Designing a nanobody against flavodoxin

The target is bacterial flavodoxin: MSELEQKHLLIVYHSQSGRNERLAYAAYSAAIAAEPNVDVRLRRAAETGTRDVVWSDGLLLFFPENFGAIAGGMKDFLDRTFYPVLERNLIRPYAVFICAGNDGGNALSQFNRIAKGYLWRSVSEPIVVTGRPDEVVFQQARDLSTAFSTGLEMGVF

The starting nanobody, numbered sequentially like the target: QVQLVESGGGLVQAGGSLRLSCAASGSDFSNYLMGWYRQAPGKQRELVAAIFGTGVAIYGDFVKGRFTISRGNAKNTVYLQMNSLSVEDTAVYYCAAINLYNRADRYYYWGQGTQVTVSS

This is the structural model for those sequences.
Amino acid sequence: MSELEQKHLLIVYHSQSGRNERLAYAAYSAAIAAEPNVDVRLRRAAETGTRDVVWSDGLLLFFPENFGAIAGGMKDFLDRTFYPVLERNLIRPYAVFICAGNDGGNALSQFNRIAKGYLWRSVSEPIVVTGRPDEVVFQQARDLSTAFSTGLEMGVF
Amino acid sequence: QVQLVESGGGLVQAGGSLRLSCAASGSDFSNYLMGWYRQAPGKQRELVAAIFGTGVAIYGDFVKGRFTISRGNAKNTVYLQMNSLSVEDTAVYYCAAINLYNRADRYYYWGQGTQVTVSS
């Protein structure tokens, strides 16, 4: 049986309360379990840069809304990587998960405008949830990462 | 045994719409990822759309908002609404169901395929 080229999934998160970190870790664990042949990395946004985007075949982003805006830590990652990634003509599939205190809509809107500038491709409806995540929300994170890693493995993206 | 039966394919003019249906039987598919794949002559089979029982959906990048996958859980039926069709969408469309939560084995259940032909 032919071996498919190994695919790389980069999971980038920013978290202050720990909610998005726990969701990102759940997504990481599910992706590794679902697709052993996909190389999955979980990284904090502050520790992630252009070389990590270059390494990746797809990006899964977890972040909150802070003060009605995309969280500063995730915004910093996007600001630092924008021009280097664009100059390299890197087109990457992506998905986004926002766990916000009470809304998340403005953070999503800001992210979507930035993502258009990268020429990245959205592969799923964004997930925006509010409040303390329960098991339904954790299962949404696992399902998203499982679907994304499966899509990478099968060469859909 | 799991069985998938597609319907709704056919000939349509460019700009038109089709709705594909896939009826699944033989198991409880609430924990399956179900989806649609297509294969044009000389090309590899590619994912069009997939949907979990929870309603989380993904789409291939070529879809660009034109197609919508949905799921009728009571009937184990998956639908693909295809709008704004172009000649590049001409392919055999396959329904698939995948048990991703069985780590030891991955089982792809495939339908027989239904032809979609888009004429200009």
């Amino acid at each position: 049986m032919s071996e498919l080229e190994q695919k790389h999934l980069l999971i980038v998160y920013h978290s202050q309360s720990g909610r998005n970190e726990r969701l990102a870790y759940a997504a990481y664990s599910a992706a590794i379990a679902a697709e052993p042949n996909v190389d999955v990395r979980l990284r904090r946004a502050a520790e992630t840069g252009t070389r990590d985007v270059v390494w990746s075949d797809g990006l899964l982003l977890f972040f909150p809304e802070n003060f009605g805006a995309i969280a500063g830590g995730m915004k910093d990652f996007l600001d630092r990587t924008f021009y280097p990634v664009l100059e390299r003509n890197l087109i990457r599939p992506y998905a986004v998960f926002i766990c916000a205190g009470n809304d998340g809509g403005n953070a999503l809107s800001q992210f979507n405008r930035i993502a258009k500038g990268y020429l990245w491709r959205s592969v799923s409806e964004p997930i925006v949830v509010t409040g303390r995540p329960d098991e339904v929300v954790f299962q949404q994170a696992r399902d998203l990462s499982t679907a994304f890693s499966t899509g990478l493995e099968m060469g859909v993206f | 045994q799991v069985q998938l039966v597609e319907s709704g394919g056919g000939l349509v003019q460019a700009g038109g719409s089709l709705r594909l249906s896939c009826a699944a039987s033989g198991s409880d598919f609430s924990n399956y990822l179900m989806g649609w794949y297509r294969q044009a002559p000389g090309k590899q089979r590619e994912l069009v759309a997939a949907i979990f029982g929870t309603g989380v959906a993904i789409y291939g990048d070529f879809v660009k908002g034109r197609f919508t996958i949905s799921r009728g859980n009571a009937k184990n039926t998956v639908y693909l609404q295809m709008n704004s069709l172009s000649v590049e969408d001409t392919a055999v469309y396959y329904c698939a169901a995948i048990n991703l939560y069985n780590r030891a084995d991955r089982y792809y259940y495939w339908g027989q395929g239904t032809q979609v032909t888009v004429s200009s």

All structures and outcomes here are computed predictions, and none has been confirmed by experiment.

1. Swapping T to D at position 54 in CDR2 and Y to G at position 101 in CDR3 gives a predicted loss against the starting design, which remains the parent, the best design so far. Binder T54 and Y101 both hydrogen-bond to D143 on a target helix, and Y101 also bonds to target Q139. The variant cannot be placed reliably on the target. Aspartate may repel D143 and glycine has no side chain to bond with, but the two effects cannot be separated.

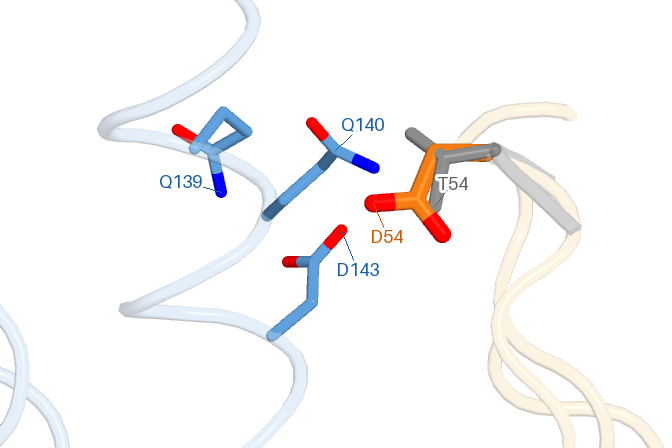
T to D at position 54, overlaid on the parent's pose near target Q139, Q140 and D143, with the old side chain gray, the new one orange and target residues blue. Each close-up shows one of several predicted models, with close polar atoms joined by dashes; only those that persist from model to model count as bonds in the text.

2. Two CDR3 swaps, A to E at position 104 and Y to R at position 107, bring a large predicted gain, and both enter the parent. Neither position holds a steady contact with the target before or after. Nearby, binder L100 now packs against target T150 and binder Y101 against target T146, while binder R106 stops packing against target A34. The new charges may alter how the loop sits, but the contacts offer no direct explanation.

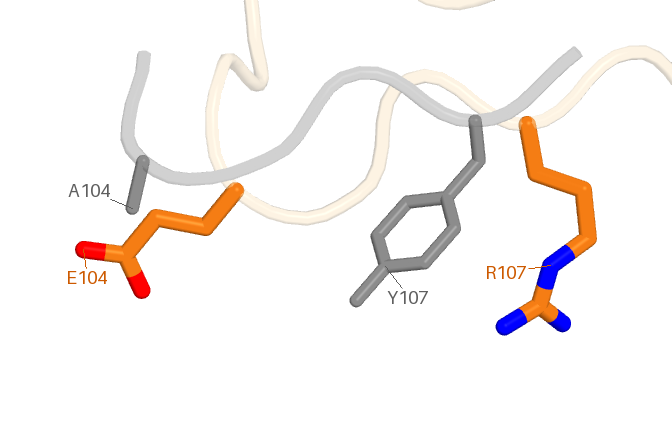
A to E at position 104 and Y to R at position 107, with no target residue near enough to draw.

3. Changing A to L at position 57 in CDR2 and Y to L at position 101 is expected to hurt greatly, so the parent stands. Binder position 57 keeps its backbone hydrogen bond to target S124. Leucine at 101, however, loses the tyrosine's bonds to target Q139 and D143 and its packing against T146. That is the likelier cause, since leucine is shorter and has no polar tip.

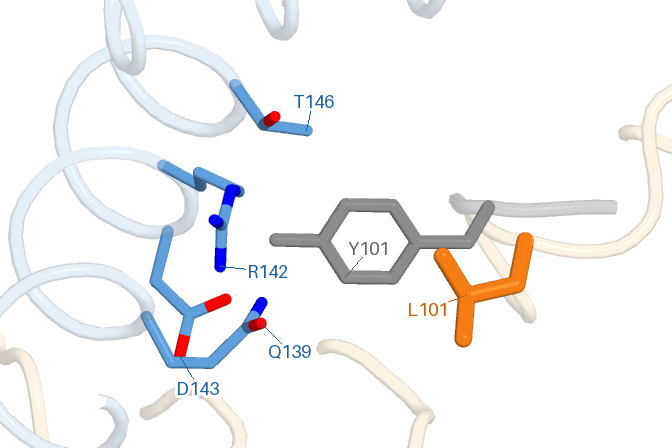
Y to L at position 101, beside target Q139, R142, D143 and T146.

4. A single swap, Y to I at position 108 in CDR3, produces a large predicted loss and is dropped. Either side chain only grazes target M154. Elsewhere, binder Y101 loses its packing against target T146, so the branched isoleucine may disturb the loop. The local contact does not account for a loss this size.

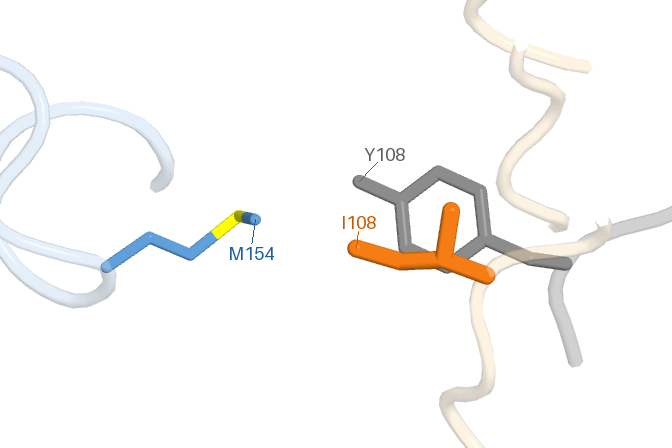
Y to I at position 108, with target M154.

5. This step combines T to E at position 54 with R to S at position 106 in CDR3, for a large predicted loss. In the parent, T54 lies against target Q139 and bonds to D143, while binder R106 bonds to the backbone of target A34 and forms a salt bridge with E35. No dependable binding geometry emerges for the variant, and it is set aside. Both swaps plausibly suit this acidic surface poorly, one adding a negative charge and the other removing a positive one.

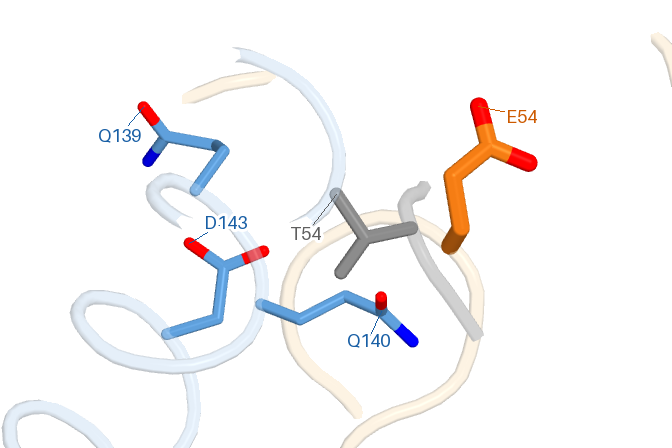
T to E at position 54, near target Q139, Q140 and D143.

6. On its own, A to T at position 57 is expected to help greatly, and it is carried forward. Threonine keeps alanine's backbone bond to target S124 and adds hydrogen bonds to S124 and the backbone of E125. Binder Y59 also gains a bond to target E125, and binder T54 gains packing and a backbone bond with target Q140. A small hydroxyl-bearing side chain appears to suit this polar target loop and may settle the rest of CDR2.

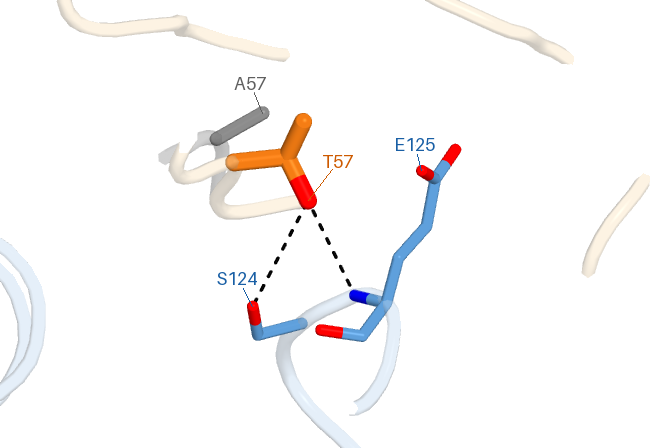
A to T at position 57, with target S124 and E125.

7. The swap of F to R at position 52 in CDR2 leads to a large predicted loss, and phenylalanine stays. Its ring rests on the target helix at D143 and A147, whereas the arginine variant has no trustworthy placement. A positive charge near an aspartate can look attractive on paper, but this site seems to favor a flat, nonpolar surface over a flexible, charged one.

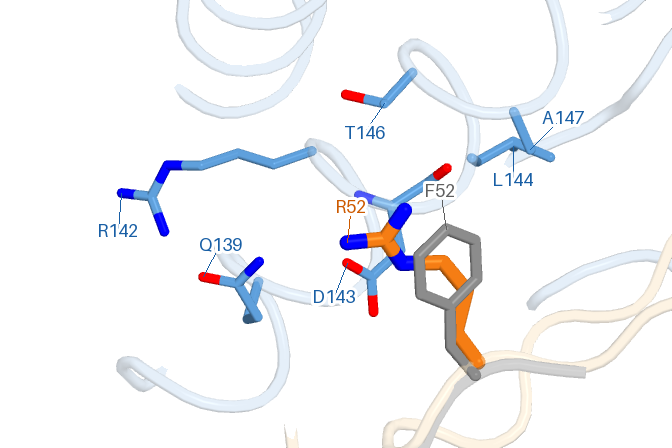
F to R at position 52, overlaid on the parent's pose near target D143, T146 and A147.

8. Together, Y to N at position 59 in CDR2 and Y to S at position 101 are expected to hurt, and neither is kept. Binder N59 preserves the bond between its backbone and that of target V123, but gives up the tyrosine's hydrogen bond and packing with target E125. Binder S101 has no lasting contact where tyrosine reached target Q139, R142, D143 and T146. The nanobody also shifts, rearranging the contacts of its F52, T54 and V56. Both replacements are polar but probably too short to stand in for tyrosine.

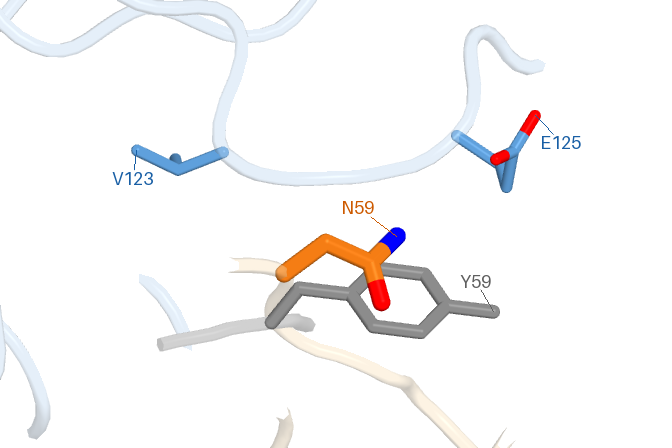
Y to N at position 59, beside target V123 and E125.

9. Pairing Y to L at position 101 with R to L at position 106 gives a large predicted loss, leaving the parent as it is. Leucine side chains can supply neither Y101's hydrogen bonds to the target helix nor R106's salt bridge with target E35. The variant's position on the target is too uncertain to read new contacts from, but the loss of these polar anchors is a reasonable explanation.

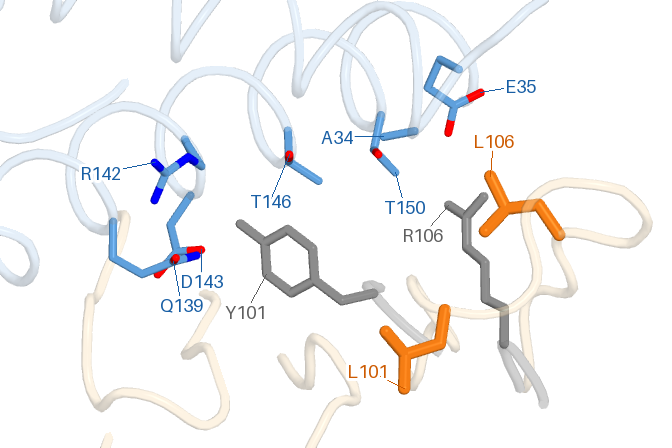
Y to L at position 101 and R to L at position 106, with target residues including A34, E35, Q139 and D143.

10. Exchanging I to L at position 58 in CDR2 results in a predicted loss, so isoleucine is retained. In the parent it packs against target A147, while leucine touches V123, A147 and F157. The contacts do not explain the result, though isoleucine's branch close to the backbone may hold this stretch in a more suitable shape. Touching more residues need not mean fitting better.

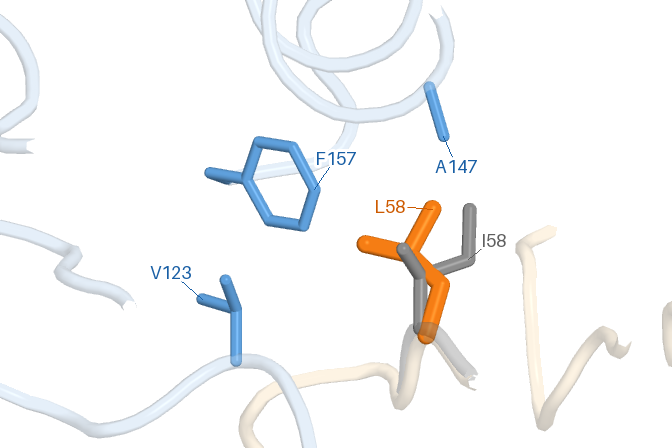
I to L at position 58, among target V123, A147 and F157.

11. Two CDR2 swaps, F to K at position 52 and V to Q at position 56, are expected to hurt badly and are discarded. In the parent, F52 covers target D143 and A147, and binder V56 nestles among target I127, Q140, D143 and L144. The variant finds no convincing arrangement on the target. Charged and polar side chains probably replace this nonpolar packing poorly, although the share of each swap is unknown.

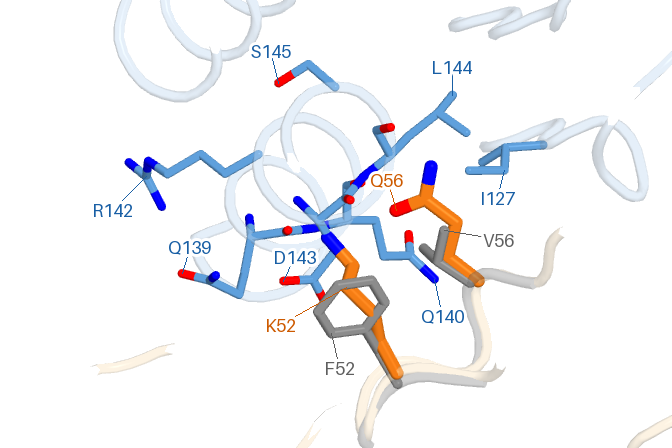
F to K at position 52 and V to Q at position 56, overlaid on the parent's pose near target I127, Q140, D143 and L144.

12. With N to G at position 31 in CDR1 and Y to F at position 59, the design makes a predicted gain and becomes the parent. Position 31 has no stable target contact in either form. Binder F59 loses the hydrogen bond to target E125, but keeps the backbone pairing with V123 and packs against S124 as well as E125. This suggests that the ring matters more than its hydroxyl, though glycine may contribute indirectly.

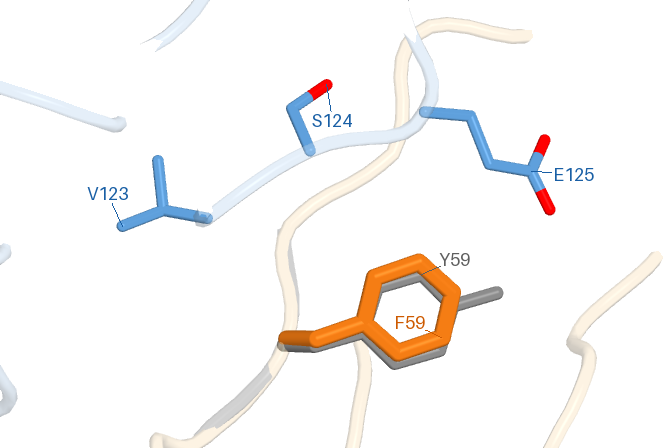
Y to F at position 59, with target V123, S124 and E125.

13. Swapping F to Y at position 52 and Y to K at position 101 causes a large predicted loss, and the parent is unchanged. Binder Y52 still lies against target D143 and A147 and also reaches T146. Binder K101 keeps none of the tyrosine's contacts, despite a charge complementary to target D143. Some contacts form elsewhere, but binder V56 loses touch with target I127 and Q140. The lost bonds at 101 are a plausible cause, yet either swap could contribute.

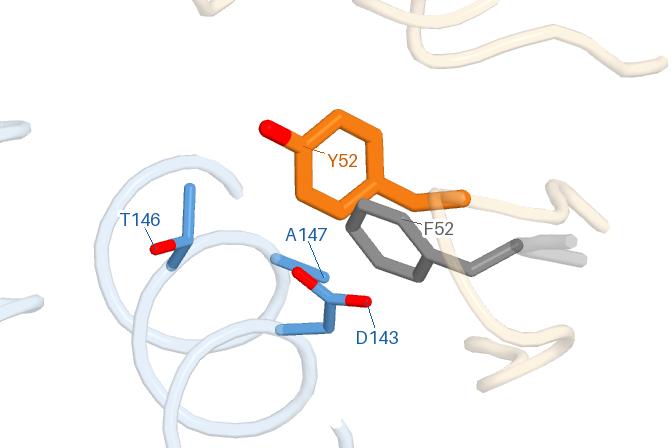
F to Y at position 52, beside target D143, T146 and A147.

14. The combination of T to L at position 54 and F to A at position 59 is expected to hurt greatly and is not adopted. Binder L54 still packs against target Q139 and Q140, but loses the backbone bond to Q140 and holds D143 through a backbone bond in place of threonine's side-chain one. Binder A59 keeps its backbone pairing with target V123 and loses the ring's packing against S124 and E125. Binder V56 and T57 shed contacts too, suggesting that CDR2 loosens as a whole.

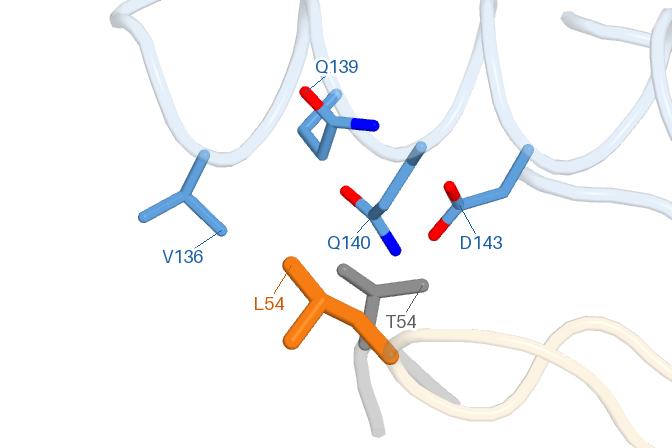
T to L at position 54, near target V136, Q139, Q140 and D143.

15. Made alone, Y to D at position 101 gives a large predicted loss, so tyrosine remains. In the parent it bonds to target Q139 and D143 and to the backbone of R142 and D143, and rests against T146. Aspartate gives up all of this and puts a negative charge close to that of target D143. This step isolates position 101, and the damage likely reflects both lost contacts and repulsion.

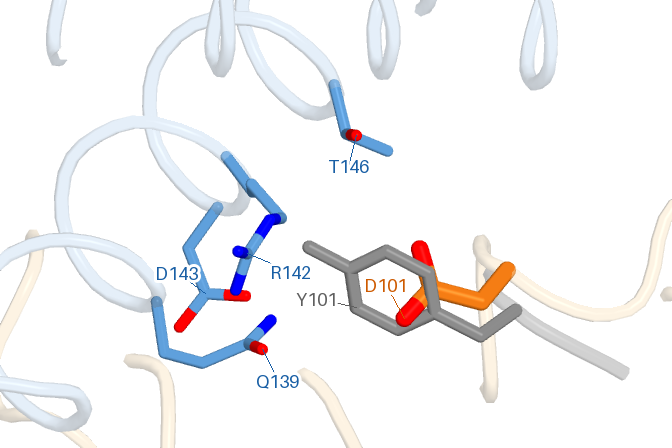
Y to D at position 101, with target Q139, R142, D143 and T146.

16. Changing Y to P at position 108 leaves the prediction essentially level, and the parent is kept. The tyrosine's glancing contact with target M154 disappears at no clear cost. The loss with isoleucine in step 4, on an earlier parent, therefore probably reflects something other than a need for the ring.

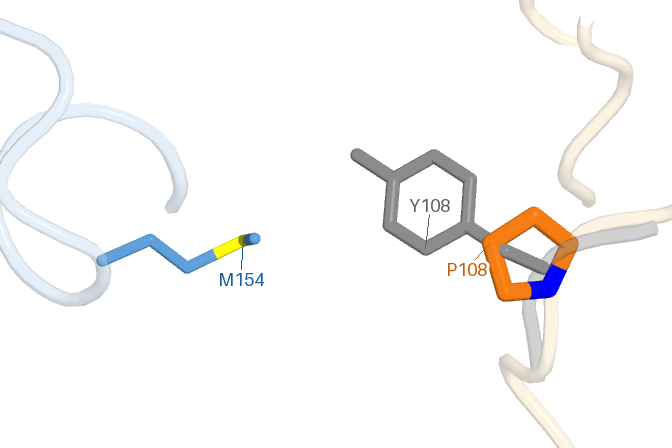
Y to P at position 108, beside target M154.

17. In CDR2, F to Y at position 52 and T to S at position 54 add up to a large predicted loss, and neither is carried forward. Binder Y52 stays against target D143 and bonds to T146, but no longer packs against A147. Binder S54 retains threonine's hydrogen bonds while losing its packing against target Q139 and Q140. Binder I58 and L100 gain contacts, and F59 loses its contact with target E125. Adding a hydroxyl and removing a methyl group seem enough, in combination, to upset a close fit.

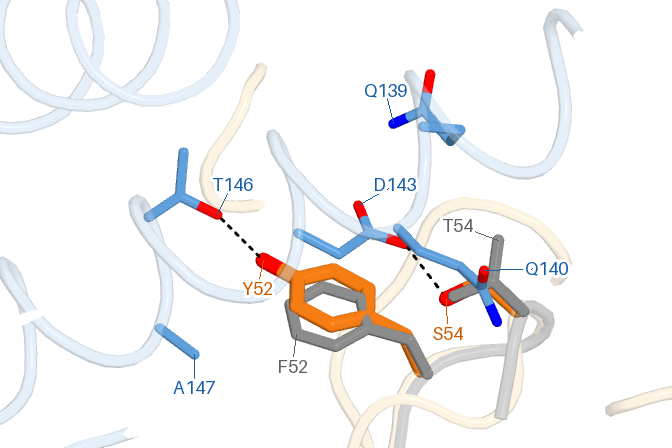
F to Y at position 52 and T to S at position 54, with target Q139, Q140, D143, T146 and A147.

The best design overall is the parent formed in step 12, a large predicted gain over the start, with a confidently modelled interface. It carries N to G at position 31, A to T at position 57, Y to F at position 59, A to E at position 104 and Y to R at position 107.

Its sequence is: QVQLVESGGGLVQAGGSLRLSCAASGSDFSGYLMGWYRQAPGKQRELVAAIFGTGVTIFGDFVKGRFTISRGNAKNTVYLQMNSLSVEDTAVYYCAAINLYNREDRRYYWGQGTQVTVSS

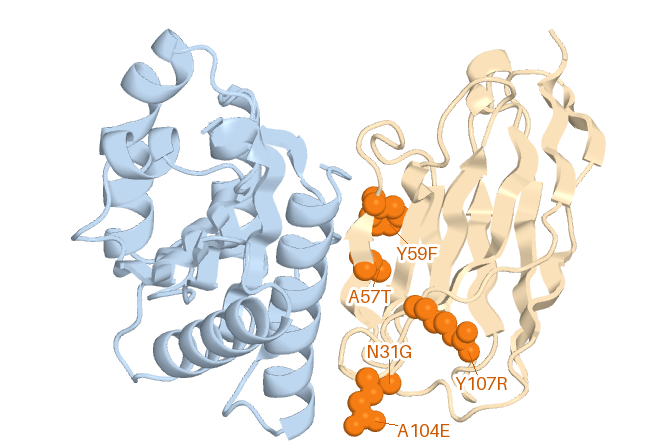
The whole final complex, with the target pale blue, the binder pale orange and the side chains that differ from the start as orange spheres.

Against this target, the predictions favor a closely fitted CDR2. On the binder, that means phenylalanine at 52 against the target helix, threonine at 54 to combine packing with a bond to target D143, and branched nonpolar residues, valine at 56 and isoleucine at 58. Along the target loop from V123 to E125, they favor threonine at 57 for its hydrogen bonds and an aromatic ring at 59.

In CDR3, they favor tyrosine at 101, which both packs against the helix and bonds to it, and arginine at 106 opposite target E35. Binder E104 and R107 are favored as a pair, without steady target contacts of their own. Other modelled contacts are untested by swaps: binder L100 and R103 meet target T146 and A33, and in the binder's framework L47 lies against target V156 while D61 forms a salt bridge with target R121.

The predictions argue against acidic side chains near target D143, positive charges in place of the ring at binder position 52, and designs that give up the ring at 59 or 101. Even conservative swaps at 52, 54 and 58 call for caution, since the modelled fit appears to depend on exact side-chain shape.